# Designing a minibinder for shikimate kinase

The target is shikimate kinase from Mycoplasmatota.

Target sequence: MTNLINIFGSSGSGSTTLAKEISNKYDYYHIDVDDVLWEKTDPPFTSRRSDIKAREYLLKELLGKNKVVISGSLVGFGDDIKKDINLFVFINLDIETRIKRIEIRERERFGKRVLPGGDLYQKHMDFLEWVSNYETNPEYIRSRKQHLLWLEGVKCPVLKVTEELSINELMALVKPFI

Starting binder sequence: YGLAVEAGRRGNKPRQAVDVIDPDTGEVLLKIRAVTTDQVARVRDASDSLDELRALAAEFEALQ

Structure prediction before any mutation:
Amino acid sequence: MTNLINIFGSSGSGSTTLAKEISNKYDYYHIDVDDVLWEKTDPPFTSRRSDIKAREYLLKELLGKNKVVISGSLVGFGDDIKKDINLFVFINLDIETRIKRIEIRERERFGKRVLPGGDLYQKHMDFLEWVSNYETNPEYIRSRKQHLLWLEGVKCPVLKVTEELSINELMALVKPFI
Amino acid sequence: YGLAVEAGRRGNKPRQAVDVIDPDTGEVLLKIRAVTTDQVARVRDASDSLDELRALAAEFEALQ
Repeated sequence: MTNLINIFGSSGSGSTTLAKEISNKYDYYHIDVDDVLWEKTDPPFTSRRSDIKAREYLLKELLGKNKVVISGSLVGFGDDIKKDINLFVFINLDIETRIKRIEIRERERFGKRVLPGGDLYQKHMDFLEWVSNYETNPEYIRSRKQHLLWLEGVKCPVLKVTEELSINELMALVKPFI
Repeated sequence: YGLAVEAGRRGNKPRQAVDVIDPDTGEVLLKIRAVTTDQVARVRDASDSLDELRALAAEFEALQ
């Protein structure tokens, strides 16, 4: 029985969507790493917890939970629980696919505000650049290299998804390990 | 034995490849290519027997 799952990948990979589906179908408690790393503020993503405090928050969230799915990368603050993870899912999609998904999602959410002339256009473009840096950043910063190295030497099953799959196809891939 | 599964597509169906890994050294001992989700479940069930994993790999290769 798999008690602790970590699903991760760069923005636009769909890791939170898959984690929510696993949570709904198999009754896993869902922890979103964004909630672990960032204090709840207005606006959001303003006050990042230190790695020590993020680790403490994560351990509190895990306490007393039988089945947990964590969406997002644990690198840097979750190293201590890495050995306790029973399934890793790395959604490793190419940058064009991820950018397309992000553009669609932000256009649906914000409309013309993310287009040239809109008040969120520059923030949208800055975010796309940050997402693109995943491709070229070295292993000590959020990157494809960092995530691939994170997975070296793990003892549990690792699923790497390299092509765009539907939510139903992804759920079928995880089923043998749940 | 460790299992590293890589998932992609062949035609309209998801296809997977499984690396069987020595848990002590990290060495890839066996590569099982072009498997279905049902075949991955059989690999999972055999994951503590390298002889059985090799037999499955041969069986799946013959089905290609």

All structures and effects on binding described here are predicted by computation, and none has been measured.

## The binder's first strand

The first variant is E6→K, at a residue that rests against the target's T162. This charge reversal is predicted to impair binding. The complex can no longer be modelled with confidence. One possible reason is that the target's nearby K160 repels another lysine. The starting design remains the best design so far.

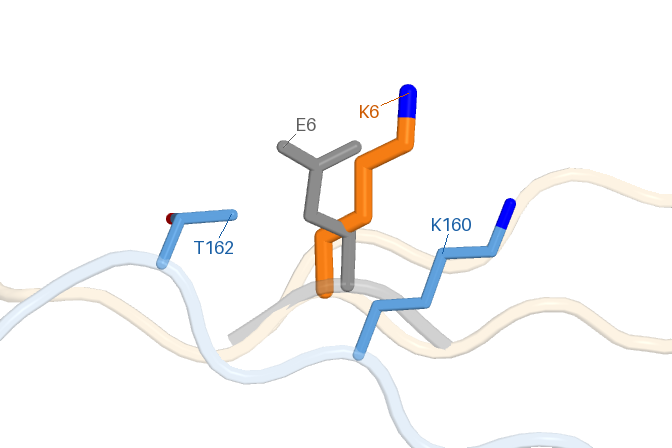
E6→K beside target K160 and T162, with the old side chain in gray, the new one in orange and target residues in blue. In every panel, a dashed line is a polar contact in that particular model; the description keeps to bonds found in a majority of the models.

Next comes V5→G/G8→N. The binder's V5 forms backbone hydrogen bonds with target V158 and K160 and lies against L159, while G8 only grazes T162 and E163. The calculation disfavors the pair. No reliable placement of the binder emerges. Glycine removes a hydrophobic side chain and may loosen the strand, but the effects of the two changes cannot be separated.

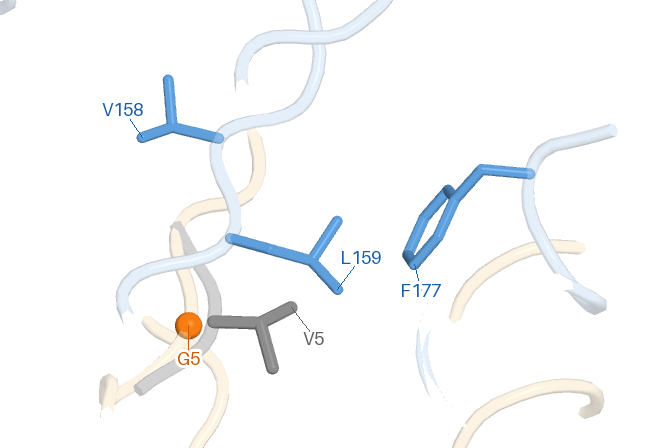
V5→G, laid onto the earlier design's pose, with target V158, L159 and F177.

A4→N replaces an alanine that only brushes target V158. Predicted binding is essentially unchanged, and the alanine stays. Asparagine makes the same faint contact, so it apparently adds nothing useful.

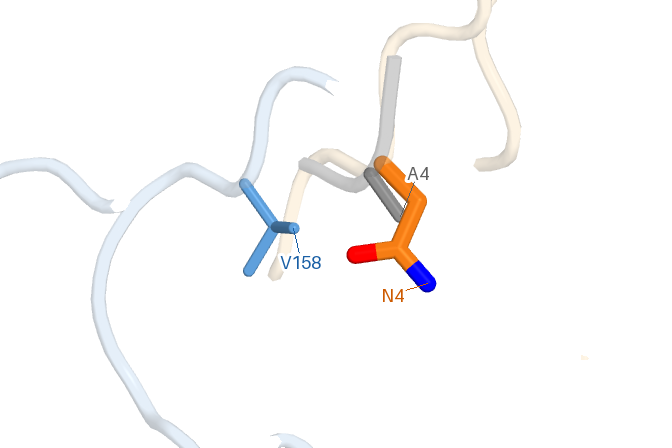
A4→N beside target V158.

V5→Y enlarges the valine that pairs with the target's strand and touches L159. The change is predicted to impair binding. The binder's position becomes uncertain. Valine suits a β-strand, and a tyrosine ring may be too bulky for the space beside target L159 and F177.

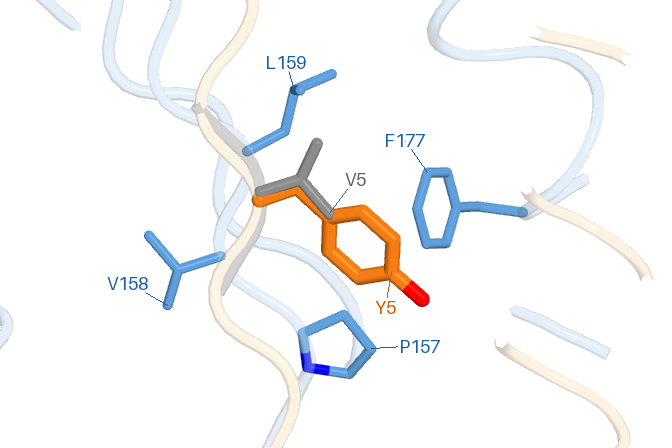
V5→Y among target P157, V158, L159 and F177.

## The first helix and the target's C-terminus

In the binder's first helix, R44 contacts target P176 and F177 and hydrogen-bonds to the backbone of P176. The variant R44→Y is disfavored by the calculation. It yields no dependable model of the complex. Arginine's flexible, positively charged side chain may suit the end of the target's helix better than a rigid ring does.

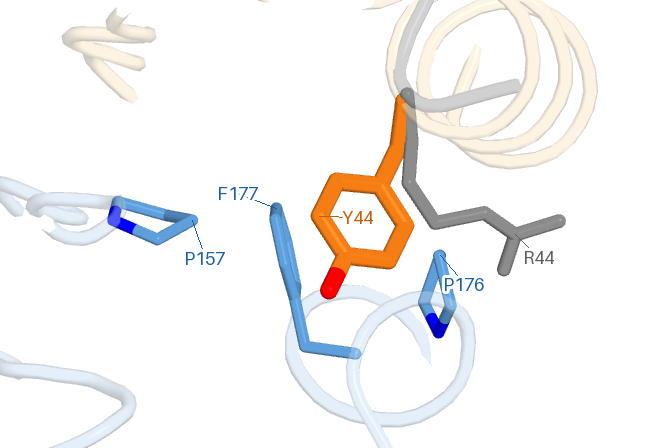
R44→Y near target P157, P176 and F177.

A41→E puts a charge on a helix position that touches target P176. The calculation is about neutral on this change, which is not carried forward. Glutamate keeps the P176 contact, and the binder's V40 gains one there too, while R44 loses touch with F177. These shifts may simply cancel.

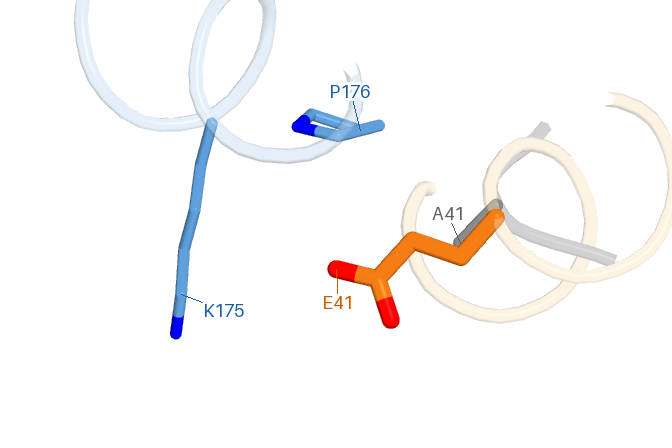
A41→E near target K175 and P176.

## Contacts with the target's loops

G8→A adds a methyl group where the binder skims target T162 and E163. Binding is predicted to be impaired, so glycine is retained. The model gives no trustworthy arrangement of the two proteins, and glycine's slight contacts do not explain why.

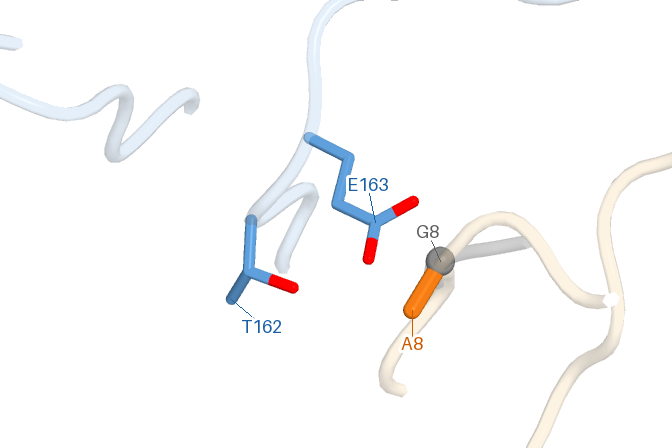
G8→A beside target T162 and E163.

P23, in a binder loop, makes a backbone hydrogen bond to target K155. The calculation disfavors replacing it through P23→I. The binding pose is left unresolved. Proline restricts the backbone, and may hold this loop in the shape that presents the bond.

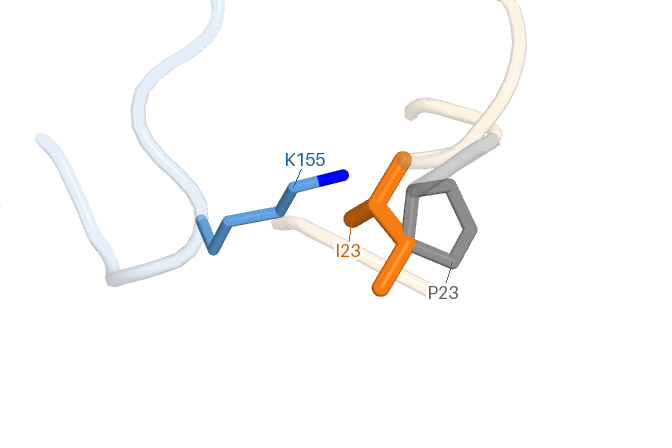
P23→I beside target K155.

P23→A tries a smaller side chain at the same contact with K155. This too is predicted to impair binding, and proline stays. Again the binder cannot be placed reliably. Since large and small replacements fare alike, the loss of proline's ring is a likelier cause than crowding.

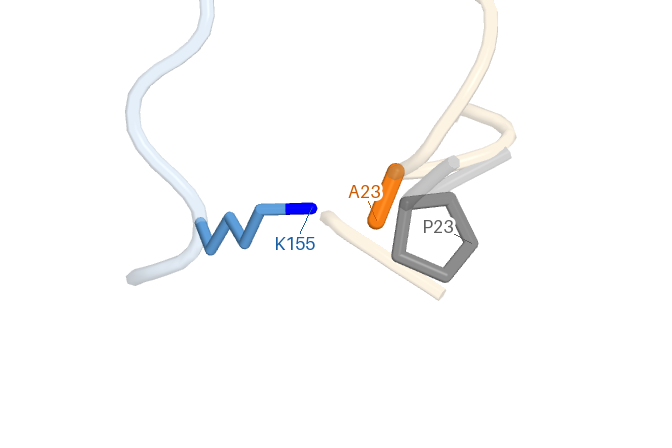
P23→A beside target K155.

## Strand and helix side chains

V35→A/V40→I changes a third-strand residue with no consistent target contact and a first-helix residue that leans on target F177. The combination is disfavored by the calculation. No convincing complex is obtained. Alanine could weaken the binder's own packing, or isoleucine could crowd F177; neither change is tested alone.

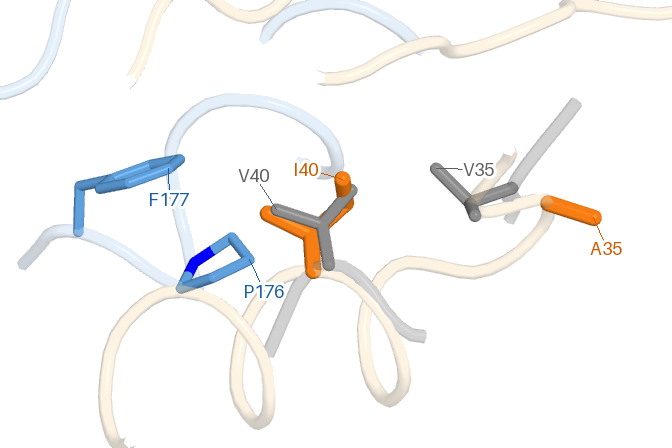
V40→I and V35→A, with target P176 and F177.

E6→D/A7→Y alters neighbors on the first strand. E6 touches target T162, while A7 hydrogen-bonds through its backbone to K160 and T162 and sits against L173. Together the changes are predicted to impair binding. The modelled pose is unreliable. Tyrosine may not fit where alanine does, though aspartate's shorter reach could also matter.

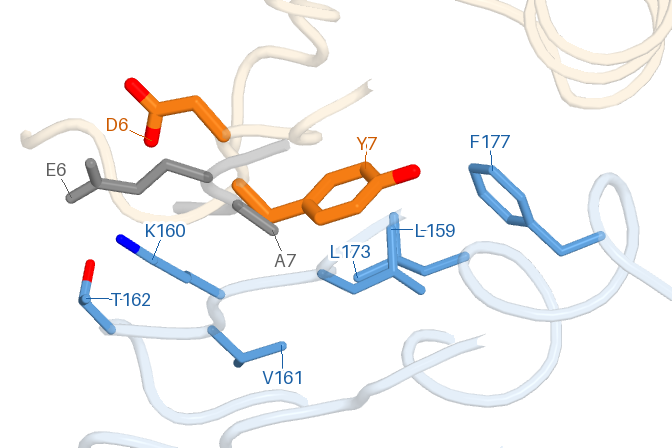
A7→Y and E6→D among target L159, K160, V161, T162, L173 and F177.

E6→V swaps the glutamate lying on target T162 for a small, strand-favoring residue. The calculation disfavors it, leaving the starting design still the best design so far. There is no well-defined pose to inspect. Valine cannot repel K160 as lysine might, which suggests that glutamate contributes something of its own, perhaps reach or negative charge.

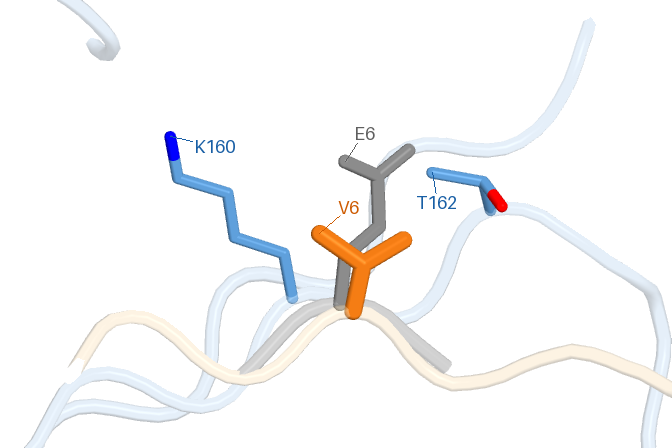
E6→V beside target K160 and T162.

## The ends of the first strand

G2→I/G8→T replaces a glycine with no steady target contact and the glycine that grazes T162 and E163. This variant is predicted to improve binding greatly and becomes the best design so far.

I2 now lies against target K155, whereas T8 still makes only glancing contact. Elsewhere, the binder's P14 gains target L165, V40 gains P176, and T37 moves from P176 to A172, while A7 loses a hydrogen bond to T162. Both new residues are β-branched and may steady the strand in a way that glycine, or alanine at position 8, does not. Neither change can be credited alone.

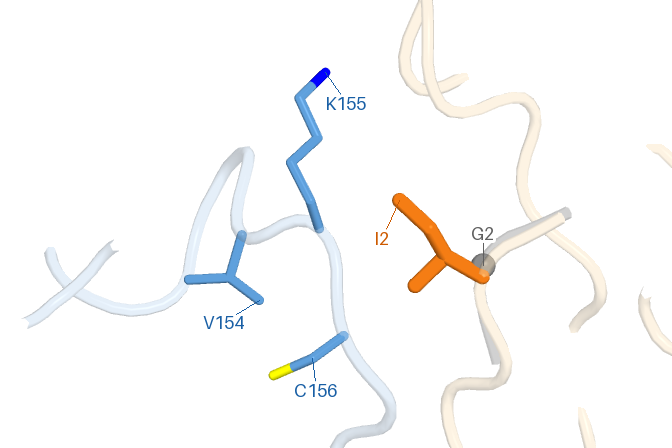
G2→I near target V154, K155 and C156.

On this new background, A4→Y replaces the alanine that brushes target V158. The calculation favors the change, and it is carried forward. Tyrosine contacts V154 and V158 and hydrogen-bonds to the backbone of V154, while the binder's I2 gains target C156. The long ring probably spans a gap that alanine and asparagine cannot, covering hydrophobic surface and bringing a hydroxyl to the target's loop.

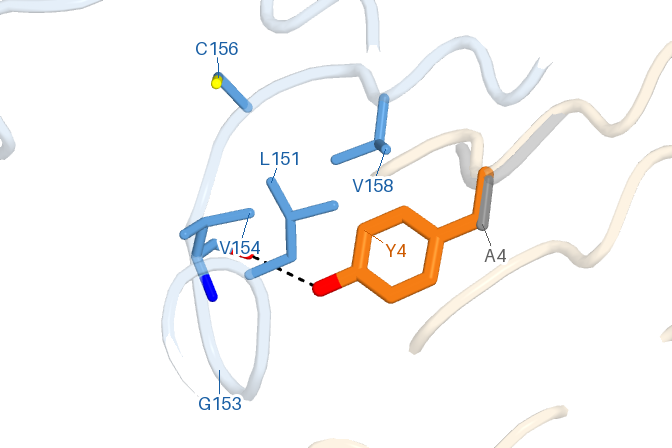
A4→Y among target L151, G153, V154, C156 and V158.

## The second helix and the paired strands

L53→M changes a residue in the binder's second helix that has no regular contact with the target. It is predicted to improve binding and joins the best design so far. Methionine also stays off the target, but the binder's L3 now meets F177 and T37 meets L173. The effect is presumably indirect, perhaps through altered packing within the binder.

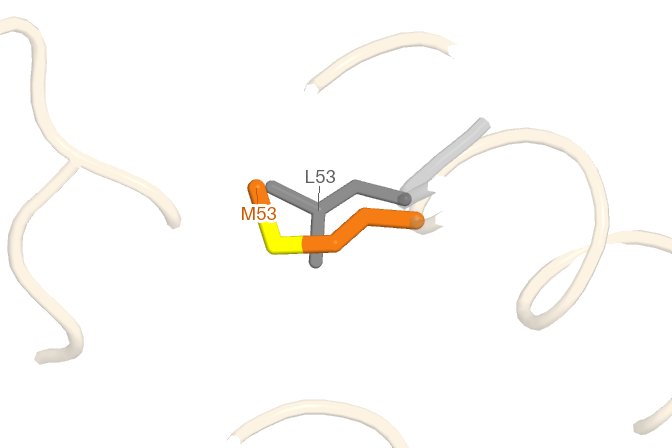
L53→M, with no target residue close enough to be drawn.

Y4→N replaces the tyrosine that touches target V154 and V158 and bonds to the V154 backbone. The change is disfavored by the calculation, so tyrosine stays. Asparagine contacts V158 and hydrogen-bonds to its backbone, and the binder's V40 picks up P176, but contact with V154 is gone. Reaching V154 seems to matter more than simply making a hydrogen bond.

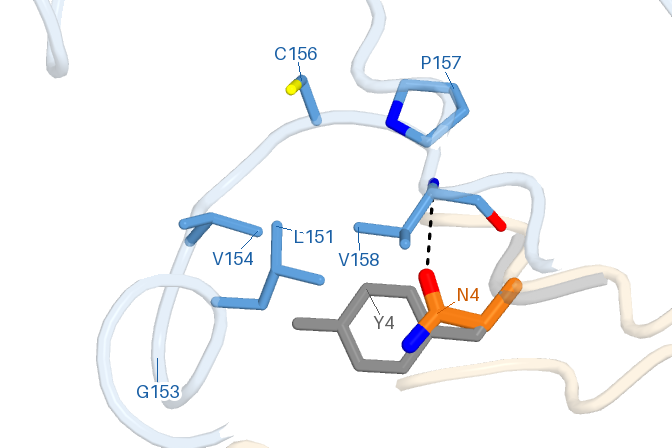
Y4→N among target L151, G153, V154, C156, P157 and V158.

E6→I/R44→E changes a glutamate that by now both touches and hydrogen-bonds to target T162, and an arginine resting on F177. The pair is predicted to impair binding severely and is dropped.

I6 loses the hydrogen bond and only skims K160 and T162, although E44 still touches F177. The binder also loses the contacts of I2 with C156 and L3 with F177, and the hydrogen bond from Y4 to V154. The strand probably seats less well, and an acid may be unwelcome near the target's C-terminus, but the two effects are not isolated.

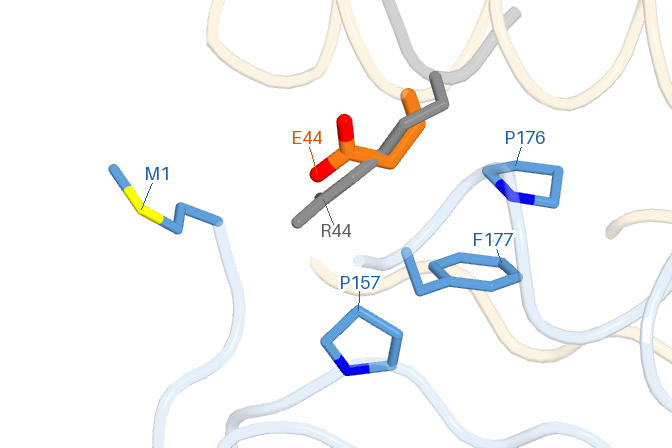
R44→E near target M1, P157, P176 and F177.

## The whole interface

The best design overall carries G2→I/A4→Y/G8→T/L53→M. It is strongly favored over the starting design by the calculation, and its interface is modelled with confidence.

Final binder sequence: YILYVEATRRGNKPRQAVDVIDPDTGEVLLKIRAVTTDQVARVRDASDSLDEMRALAAEFEALQ

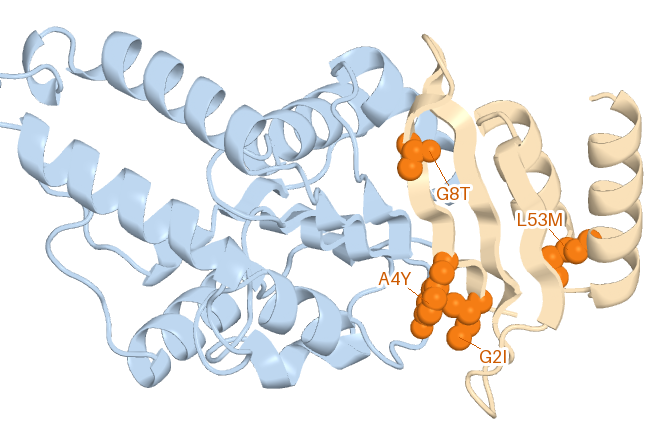
The final complex, with the target in pale blue, the binder in pale orange and side chains that differ from the start as orange spheres.

The predictions favor a binder that extends the target's β-sheet. Binder L3, V5 and A7 pair through their backbones with target V158, K160 and T162, and their small or aliphatic side chains meet L159, L173 and F177. At one end of the strand, I2 and a long aromatic residue, Y4, cover the target's V154–C156 loop, with P23 bonding to K155 nearby. At the other, R9 bonds to the backbone at E164 and forms a salt bridge with E169, though it is never varied.

Binder T37, V40, A41 and R44 cover the target's last helix, from A172 to F177. The calculations favor keeping arginine at 44, glutamate at 6 and proline at 23, while position 41 tolerates glutamate. They also favor β-branched residues at 2 and 8, as a pair, and methionine at 53, away from the target.

The predictions argue against tyrosine at 5 or 44, alanine at 8, and short side chains at 4. Glycine at 5, tyrosine at 7, isoleucine at 40 and glutamate at 44 also warrant caution, though each is disfavored only in combination with another change.